# Fitting a helical minibinder to a surface of mixed chemistry

How does one small protein cover exposed hydrocarbon while also satisfying the charges and backbone groups beside it? That is the problem posed by this site on a carboxypeptidase-like regulatory domain-containing protein from Pricia, where aromatic, aliphatic and acidic side chains share a surface.

Our target is: MKTVFLFVSLMLSMAAAAQSYGSVSGTIIDMEMNGEPLLFANIELKGAQKSAQTNLNGNFEIAEVDPGTYILAISFPGYETLEMPVKIEQNKRVSVQRELNAKSIDIGAALQAEGISKRQISGLVSSSSR

We begin with this 75-residue, three-helix minibinder: NHLTRRERRFARSILSLLQGIKIYKEMKEKGEDEKEIKEIFNQTKEFFERIKKEFGEFLSEEFIEEKDKFFEENQ

Structure prediction before any mutation:
Amino acid sequence: MKTVFLFVSLMLSMAAAAQSYGSVSGTIIDMEMNGEPLLFANIELKGAQKSAQTNLNGNFEIAEVDPGTYILAISFPGYETLEMPVKIEQNKRVSVQRELNAKSIDIGAALQAEGISKRQISGLVSSSSR
Amino acid sequence: NHLTRRERRFARSILSLLQGIKIYKEMKEKGEDEKEIKEIFNQTKEFFERIKKEFGEFLSEEFIEEKDKFFEENQ
């Protein structure tokens, strides 16, 4: 009796610790660059307080998300932020592929906002064009 | 905008590099997982090496030295 009770109690504790999460993963591409991967885009899953960044292949993953409906926000400096709803279900991975579009860009202003002076990028606008 | 396609690729590549460095610095400040910090660092460094190879003619020697020093000192 007591040995069986202890075993059952341990099994219940293990079951309670096994949360059924979902995840979201995907690829972000750069529409200005003919669908090349967009590296280091910021991915935020609003409502879950989780975030990720895209890697060298433009891929990201946000794991261990409680089931629910969230807003996936995708941002990158100089690009329009994209927001979309995603539904996370237990034991499932939502897969997305989305495109980001550049704003009308003043490249100098975008680089300056990121702390790069014009002397550091001496050829940016045109040494080869002139 | 009168930038060539190649100039736009270069500008976007620089923004990506700066974003990688920013993410690395922010993760360090927040005390995030060391394995994740190292992964971001290595990916950012690899990307900088690709920029030097593909767009080296657009980079000043000052810029290259500054970024090389950053990656050396934080390795």
């Amino acid at each position: 009796m007591k040995t069986v009770f202890l075993f059952v109690s341990l099994m219940l504790s293990m079951a309670a610790a096994a949360q059924s999460y979902g995840s979201v993963s995907g690829t972000i591409i750069d529409m200005e660059m003919n669908g090349e991967p967009l590296l280091f885009a910021n991915i935020e899953l609003k409502g879950a307080q989780k975030s990720a960044q895209t890697n060298l292949n433009g891929n990201f993953e946000i794991a261990e998300v409680d089931p629910g409906t969230y807003i996936l926000a995708i941002s990158f400096p100089g690009y329009e932020t994209l927001e979309m709803p995603v539904k996370i279900e237990q034991n499932k991975r939502v897969s997305v592929q989305r495109e980001l579009n550049a704003k009308s860009i003043d490249i100098g202003a975008a680089l300056q906002a990121e702390g790069i002076s014009k002397r550091q990028i001496s050829g940016l606008v045109s040494s080869s064009s002139r | 905008n009168h930038l060539t396609r190649r100039e736009r690729r270069f500008a976007r590549s620089i923004l990506s590099l700066l974003q990688g460095i920013k993410i690395y610095k922010e993760m360090k400040e927040k005390g995030e997982d060391e394995k994740e910090i190292k992964e971001i660092f290595n990916q950012t460094k690899e990307f900088f090496e690709r920029i030097k190879k593909e767009f080296g003619e657009f980079l000043s020697e000052e810029f290259i030295e500054e970024k090389d020093k950053f990656f050396e000192e934080n390795q």

Every structure and every effect we discuss comes from computation, and none from experiment. A script chooses mutations and makes each candidate from the best design so far, the parent sequence, which changes only when a candidate beats it. Residues belong to the binder unless I assign them to the target.

## p.Thr44Val and p.Phe47Leu

Introduced into the starting sequence, p.Thr44Val and p.Phe47Leu produce a predicted gain in binding. Both sit in helix 2. Valine keeps threonine's contact with target Phe40, while position 47 moves from target Leu39 and Leu56 to that same ring. Aliphatic packing around the ring plausibly helps, though we cannot divide the credit. Both mutations carry forward.

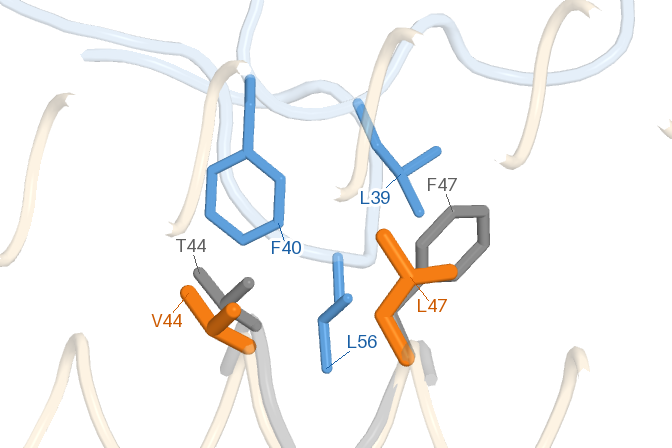
Here are p.Phe47Leu and p.Thr44Val, old side chains gray and new ones orange, with target Leu39, Phe40 and Leu56 in blue. These views use one predicted model apiece and draw its polar contacts as dashes; the text goes by what most predictions agree on, which may be fewer bonds.

## p.Arg9His, p.Glu46Pro and p.Phe58Met

With the parent sequence as the baseline, p.Arg9His, p.Glu46Pro and p.Phe58Met sharply lower predicted affinity. His9 loses the salt bridge to target Glu36, Pro46 leaves target Leu56, and position 58 trades packing on target Gly123 for a glancing contact nearby. Ser60 also loses its hydrogen bonds to target Gln120. Proline, lacking an amide hydrogen, may additionally disturb helix 2.

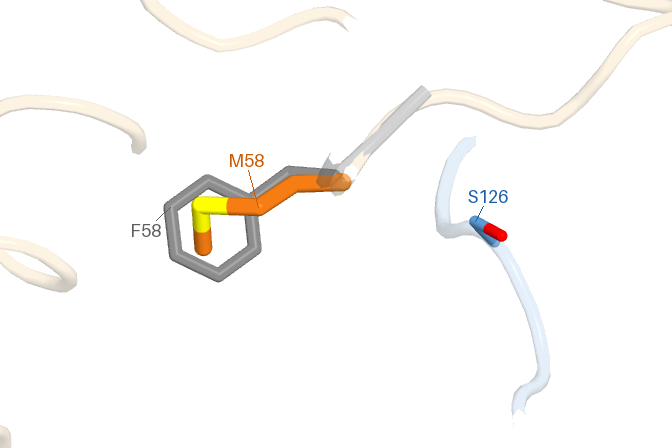
We see p.Phe58Met and target Ser126, with the old binder laid onto the new pose.

## p.Val44Glu and p.Glu46Asp

Here p.Val44Glu and p.Glu46Asp lower modelled binding. The two positions still touch target Phe40 and Leu56, respectively, so the contacts alone do not explain it. Perhaps a carboxylate at 44 sheds water against the aromatic ring and gets little in return.

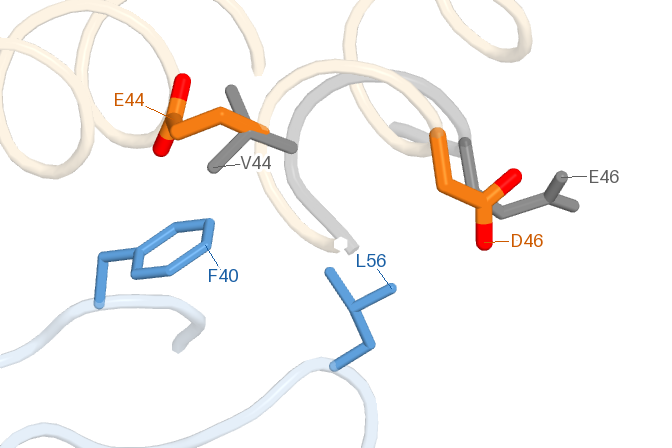
The mutations p.Val44Glu and p.Glu46Asp appear with target Phe40 and Leu56.

## p.Phe10Met and p.Glu66Asp

With p.Phe10Met and p.Glu66Asp, the binder is expected to bind more tightly. Met10, in helix 1, keeps target Ile121 and Leu124 as partners, while Asp66, in helix 3, gives up a hydrogen bond to target Gln120. Elsewhere, Arg50 reaches target Leu56, and Phe58 exchanges packing on target Gly123 for a backbone hydrogen bond to target Ser122. Flexible methionine may let the surfaces settle together. We keep both mutations.

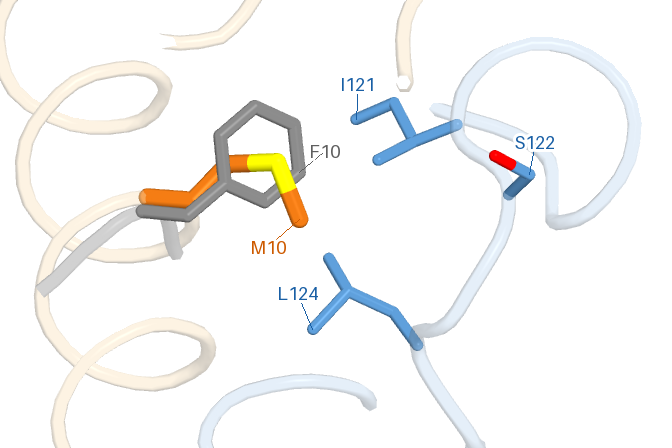
This is p.Phe10Met with target Ile121, Ser122 and Leu124.

## p.Leu47Phe and p.Phe58Lys

Introduced into the new parent sequence, p.Leu47Phe and p.Phe58Lys produce a computed loss in binding. Yet Phe47 adds target Leu39 and Leu56 to its partners, and Lys58 preserves the backbone bonds to target Ser122. Arg5 does slip off target Met33, but the contacts offer no clear cause.

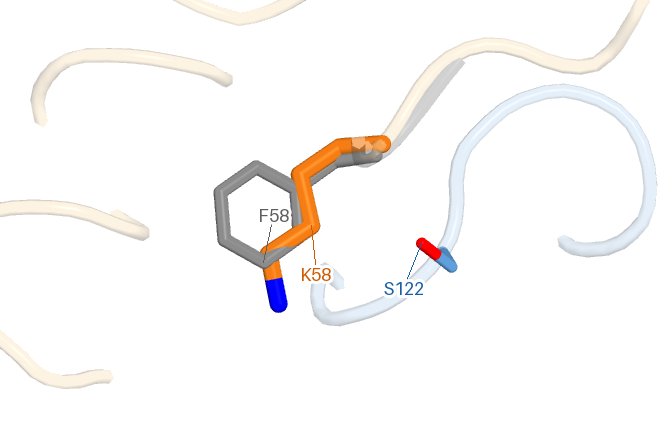
We see p.Phe58Lys with target Ser122.

## p.Ala11Tyr, p.Gln19Asn and p.Gln43Ser

Against the parent sequence, p.Ala11Tyr, p.Gln19Asn and p.Gln43Ser raise predicted affinity. In helix 1, Tyr11 lies across target Ile107, Gly108 and Leu111, gaining the glycine and leaving target Leu124. Asn19 stays on target Pro77 and adds hydrogen bonds to target Asn42 and the target's Phe40 backbone. Ser43 keeps glutamine's partners. Both the broad ring and the shorter amide could contribute, and all three mutations carry forward.

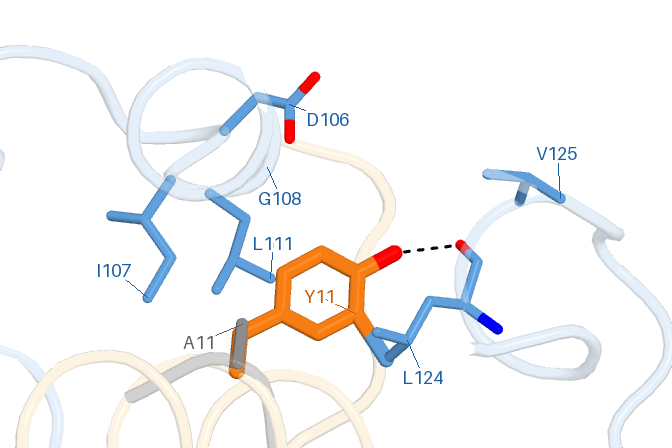
Here p.Ala11Tyr appears with target Ile107, Gly108, Leu111 and Leu124.

## p.Arg8Glu, p.Tyr11His and p.Leu15Met

Here p.Arg8Glu, p.Tyr11His and p.Leu15Met lower predicted binding. Glu8 retains only target Met33, losing other packing and a hydrogen bond to target Tyr79. His11 trades target Gly108 for target Leu124, and Met15 extends to target Pro77 and Glu114. Arg12 also loses its salt bridge to target Glu36. Reversing a charge beside an acidic loop is a likely cost.

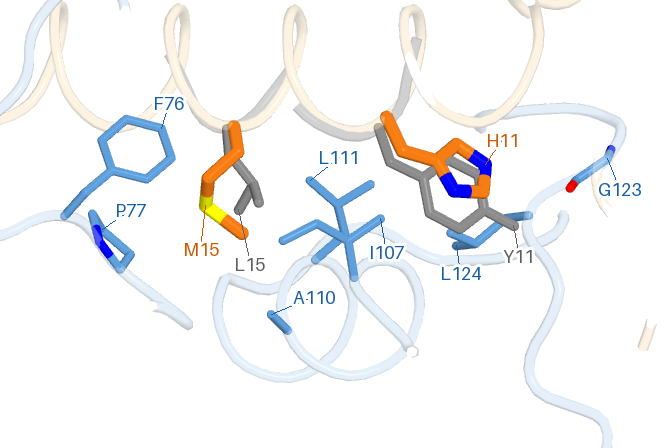
We see p.Leu15Met and p.Tyr11His with target Phe76, Pro77, Ile107 and Leu111.

## p.Ser16Met and p.Phe58Arg

With p.Ser16Met and p.Phe58Arg, the binder is expected to bind less tightly. Met16 reaches target Leu38 but has no hydroxyl to bond with the target's Leu39 backbone. Arg58 loses the backbone bond to target Ser122 and only skims the surface. The added packing apparently cannot repay those hydrogen bonds.

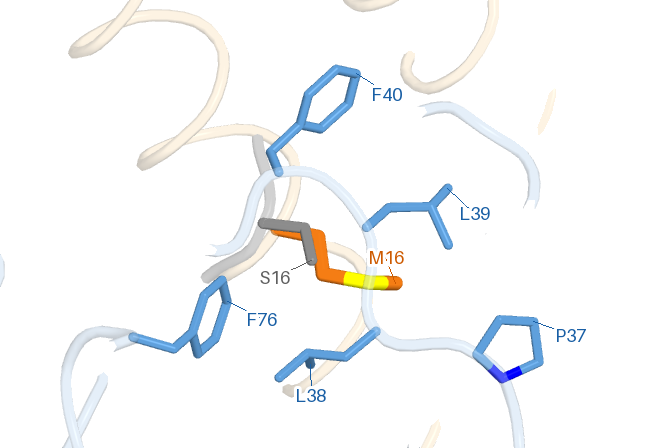
This is p.Ser16Met with target Leu38, Leu39 and Phe76.

## p.Arg9Ala, p.Asn19Ser and p.Phe58Ile

Introduced into the parent sequence, p.Arg9Ala, p.Asn19Ser and p.Phe58Ile produce a predicted loss in binding. Ala9 cannot pair with target Glu36. Ser19 still bonds to the target's Phe40 backbone but lets go of target Asn42, and Ile58 makes no lasting contact. Each position loses a polar interaction, so any could contribute.

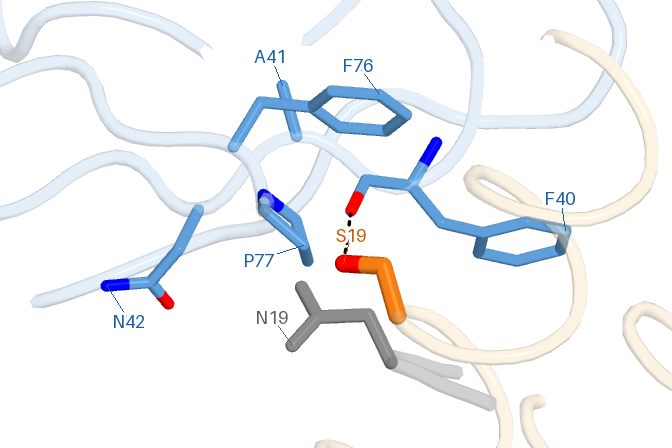
Here p.Asn19Ser appears with target Phe40, Asn42, Phe76 and Pro77.

## p.Glu7Arg and p.Leu15Glu

With the parent sequence as the baseline, p.Glu7Arg and p.Leu15Glu greatly lower computed affinity. Position 7 goes from marginal contact to none that persists. Leu15 nestles among target Phe76, Ala110 and Leu111, whereas glutamate keeps only the ring, and Tyr11 loses packing too. Burying a charge in this nonpolar patch is the likelier problem.

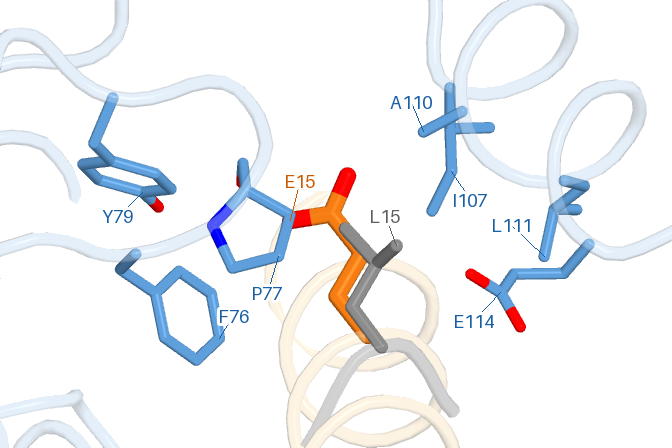
We see p.Leu15Glu with target Phe76, Ala110 and Leu111.

## p.Glu7Lys, p.Ile14Leu and p.Leu47Tyr

Here p.Glu7Lys, p.Ile14Leu and p.Leu47Tyr keep modelled binding about steady. Lys7 settles on target Leu124, and Tyr47 adds target Leu39 and Leu56. However, Leu14 loses target Ile121, and Arg12 loses some packing. Gains and losses may cancel, and the parent sequence stays.

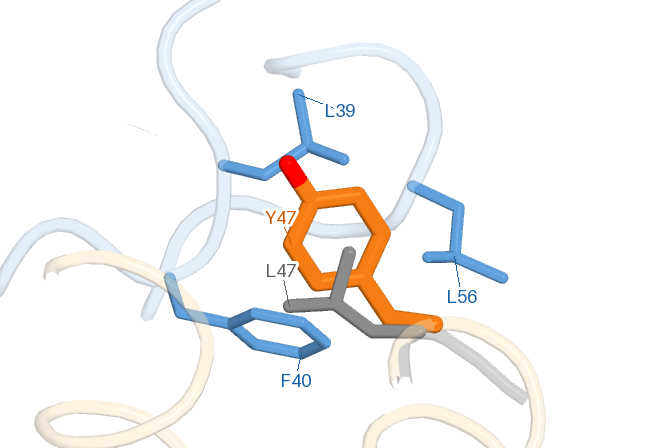
This is p.Leu47Tyr with target Leu39, Phe40 and Leu56.

## p.Leu47Met and p.Leu59Asn

With p.Leu47Met and p.Leu59Asn, the binder is expected to bind far less tightly. Met47 reaches the same partners as the tolerated tyrosine, which turns suspicion toward loop position 59. Leucine there only brushes target Gln120 and Ile121, and asparagine loses even that. Since Tyr11, Arg12 and Ile14 all lose packing, Leu59 may support the binder's own shape.

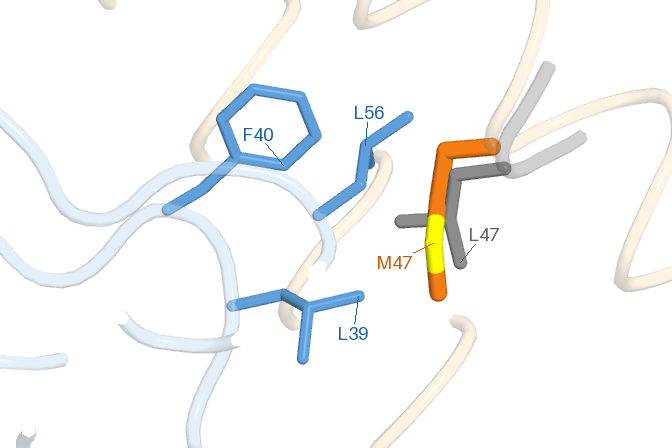
Here p.Leu47Met appears with target Leu39, Phe40 and Leu56.

## p.Val44Ala and p.Phe58Leu

Introduced into the parent sequence, p.Val44Ala and p.Phe58Leu produce a modelled loss in binding. Ala44 still meets target Phe40, presumably covering less of it, and the backbone bond at 58 moves from target Ser122 to target Ser126. Arg8, Tyr11 and Arg12 also shed contacts, so the cost may be spread out.

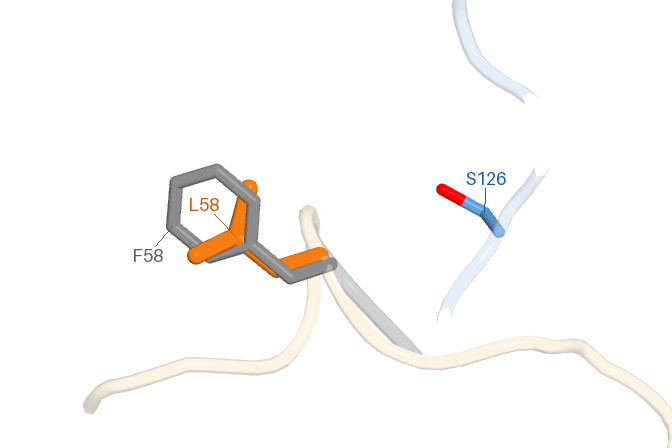
We see p.Phe58Leu and target Ser126, with the old binder superimposed on the new pose.

## p.Ile40Asp, p.Phe58Met and p.Leu59Arg

Against the parent sequence, p.Ile40Asp, p.Phe58Met and p.Leu59Arg steeply lower predicted affinity. In helix 2, Asp40 trades packing on target Phe40 and Gln53 for a hydrogen bond to the latter. Met58 and Arg59 merely graze the target, and backbone bonds to target Ser122 and Gln120 disappear. Charging two hydrophobic positions may disrupt both packing and loop shape.

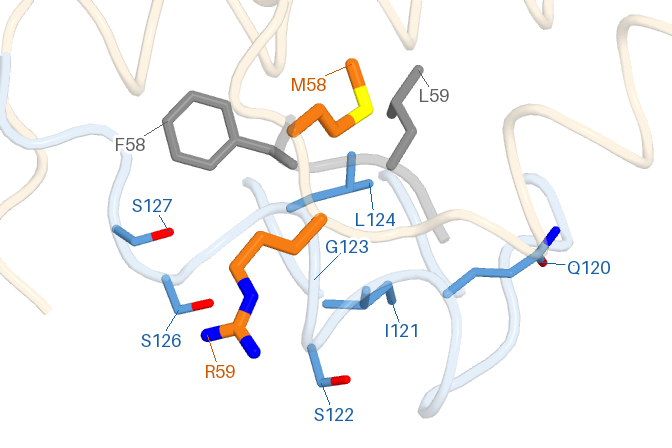
The mutations p.Phe58Met and p.Leu59Arg appear with target Gln120, Ser122, Gly123 and Leu124.

## p.Asn19Ser and p.Phe58Thr

Here p.Asn19Ser and p.Phe58Thr keep predicted binding roughly steady. Ser19 holds the target's Phe40 backbone but loses target Asn42, and Thr58 loses the bond to target Ser122. New hydrogen bonds from Ser60 to the target's Ile121 backbone may compensate. Phe58 can therefore be replaced in some settings, though we retain the parent sequence.

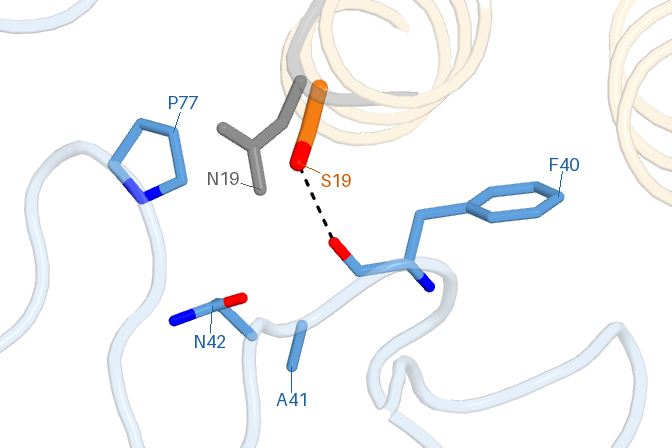
This is p.Asn19Ser with target Phe40, Asn42 and Pro77.

## p.Asn1Ser, p.Arg5Tyr and p.Asn42Asp

With p.Asn1Ser, p.Arg5Tyr and p.Asn42Asp, the binder is expected to bind about as tightly. Binder positions 1 and 42 have little or no contact either way. Tyr5 stays on target Met33 and replaces the salt bridge to target Glu36 with a hydrogen bond, seemingly a fair exchange. None carries forward.

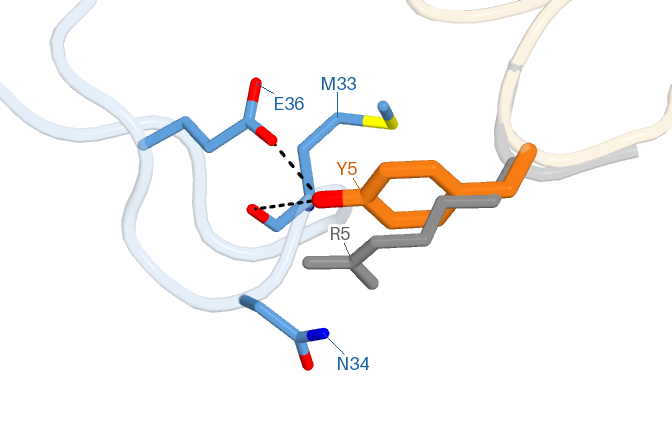
We see p.Arg5Tyr with target Met33, Asn34 and Glu36.

## p.Leu15Glu and p.Ser16Arg

Introduced into the parent sequence, p.Leu15Glu and p.Ser16Arg produce a large predicted loss in binding. Glu15 again abandons target Ala110 and Leu111. Arg16 gives up serine's bond to the target backbone and pairs with target Asp30, but Arg12 loses its bridge to that same acid. Two large losses now share Glu15, strengthening the case against a charge there.

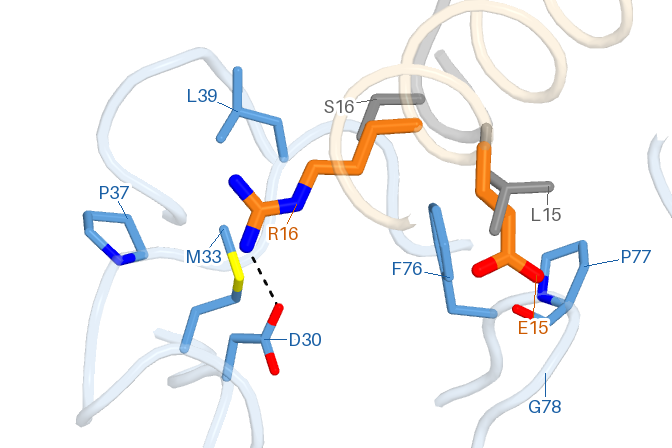
Here p.Ser16Arg and p.Leu15Glu appear with target Asp30, Met33, Leu39 and Phe76.

## p.Ile14Tyr, p.Leu18Lys and p.Ile40Leu

With the parent sequence as the baseline, p.Ile14Tyr, p.Leu18Lys and p.Ile40Leu leave computed affinity about level. The pose shifts. Tyr14 moves from target Leu111 and Ile121 to target Ile116 and hydrogen-bonds to target Glu114, while Lys18 leaves target Ile116 for a salt bridge with that glutamate. Leu40 keeps isoleucine's partners. Polar interactions seem to offset lost packing, and the parent sequence stands.

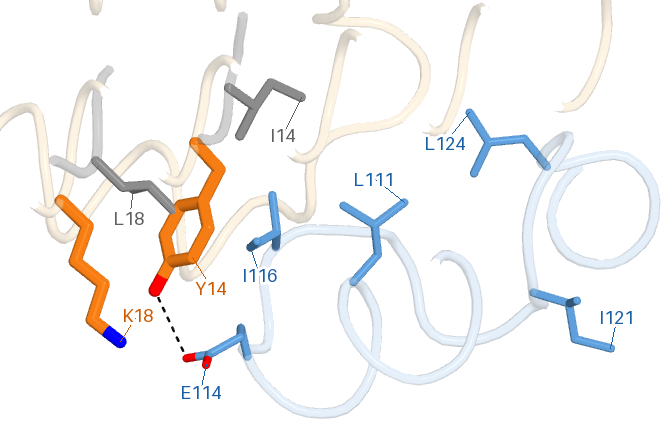
We see p.Ile14Tyr and p.Leu18Lys with target Leu111, Glu114, Ile116 and Ile121.

## What this target asks of a binder

The best design combines p.Phe10Met, p.Ala11Tyr, p.Gln19Asn, p.Gln43Ser, p.Thr44Val, p.Phe47Leu and p.Glu66Asp. It is predicted to bind far better than the start, through a confidently modelled interface.

Its sequence is: NHLTRRERRMYRSILSLLNGIKIYKEMKEKGEDEKEIKEIFNSVKELFERIKKEFGEFLSEEFIEDKDKFFEENQ

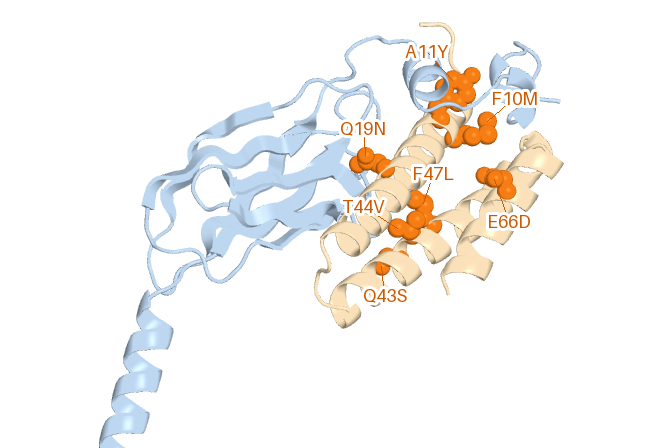
The whole complex has the target in pale blue, the binder in pale orange and the side chains that differ from the start as orange spheres.

The predictions favor a first helix that serves two chemistries. Arginines at 8, 9 and 12 meet the target's acidic loop, the latter two through salt bridges. Met10, Tyr11, Ile14 and Leu15 cover nonpolar surface, including target Phe76, Leu111 and Leu124. Small polar side chains at 16 and 19 bond to the target backbone.

In helix 2, the models favor aliphatic residues at 40, 44 and 47 around target Phe40, although tyrosine at 47 is tolerated in one combination. Phe58 and Ser60 supply backbone hydrogen bonds, and the leucine between them appears worth keeping despite its scant contact.

Because the mutations come in groups, each preference is an inference. Still, the predictions favor avoiding acids at 8, 15, 40 and 44, bulky residues at 16, proline within helix 2 and polar replacements at 59.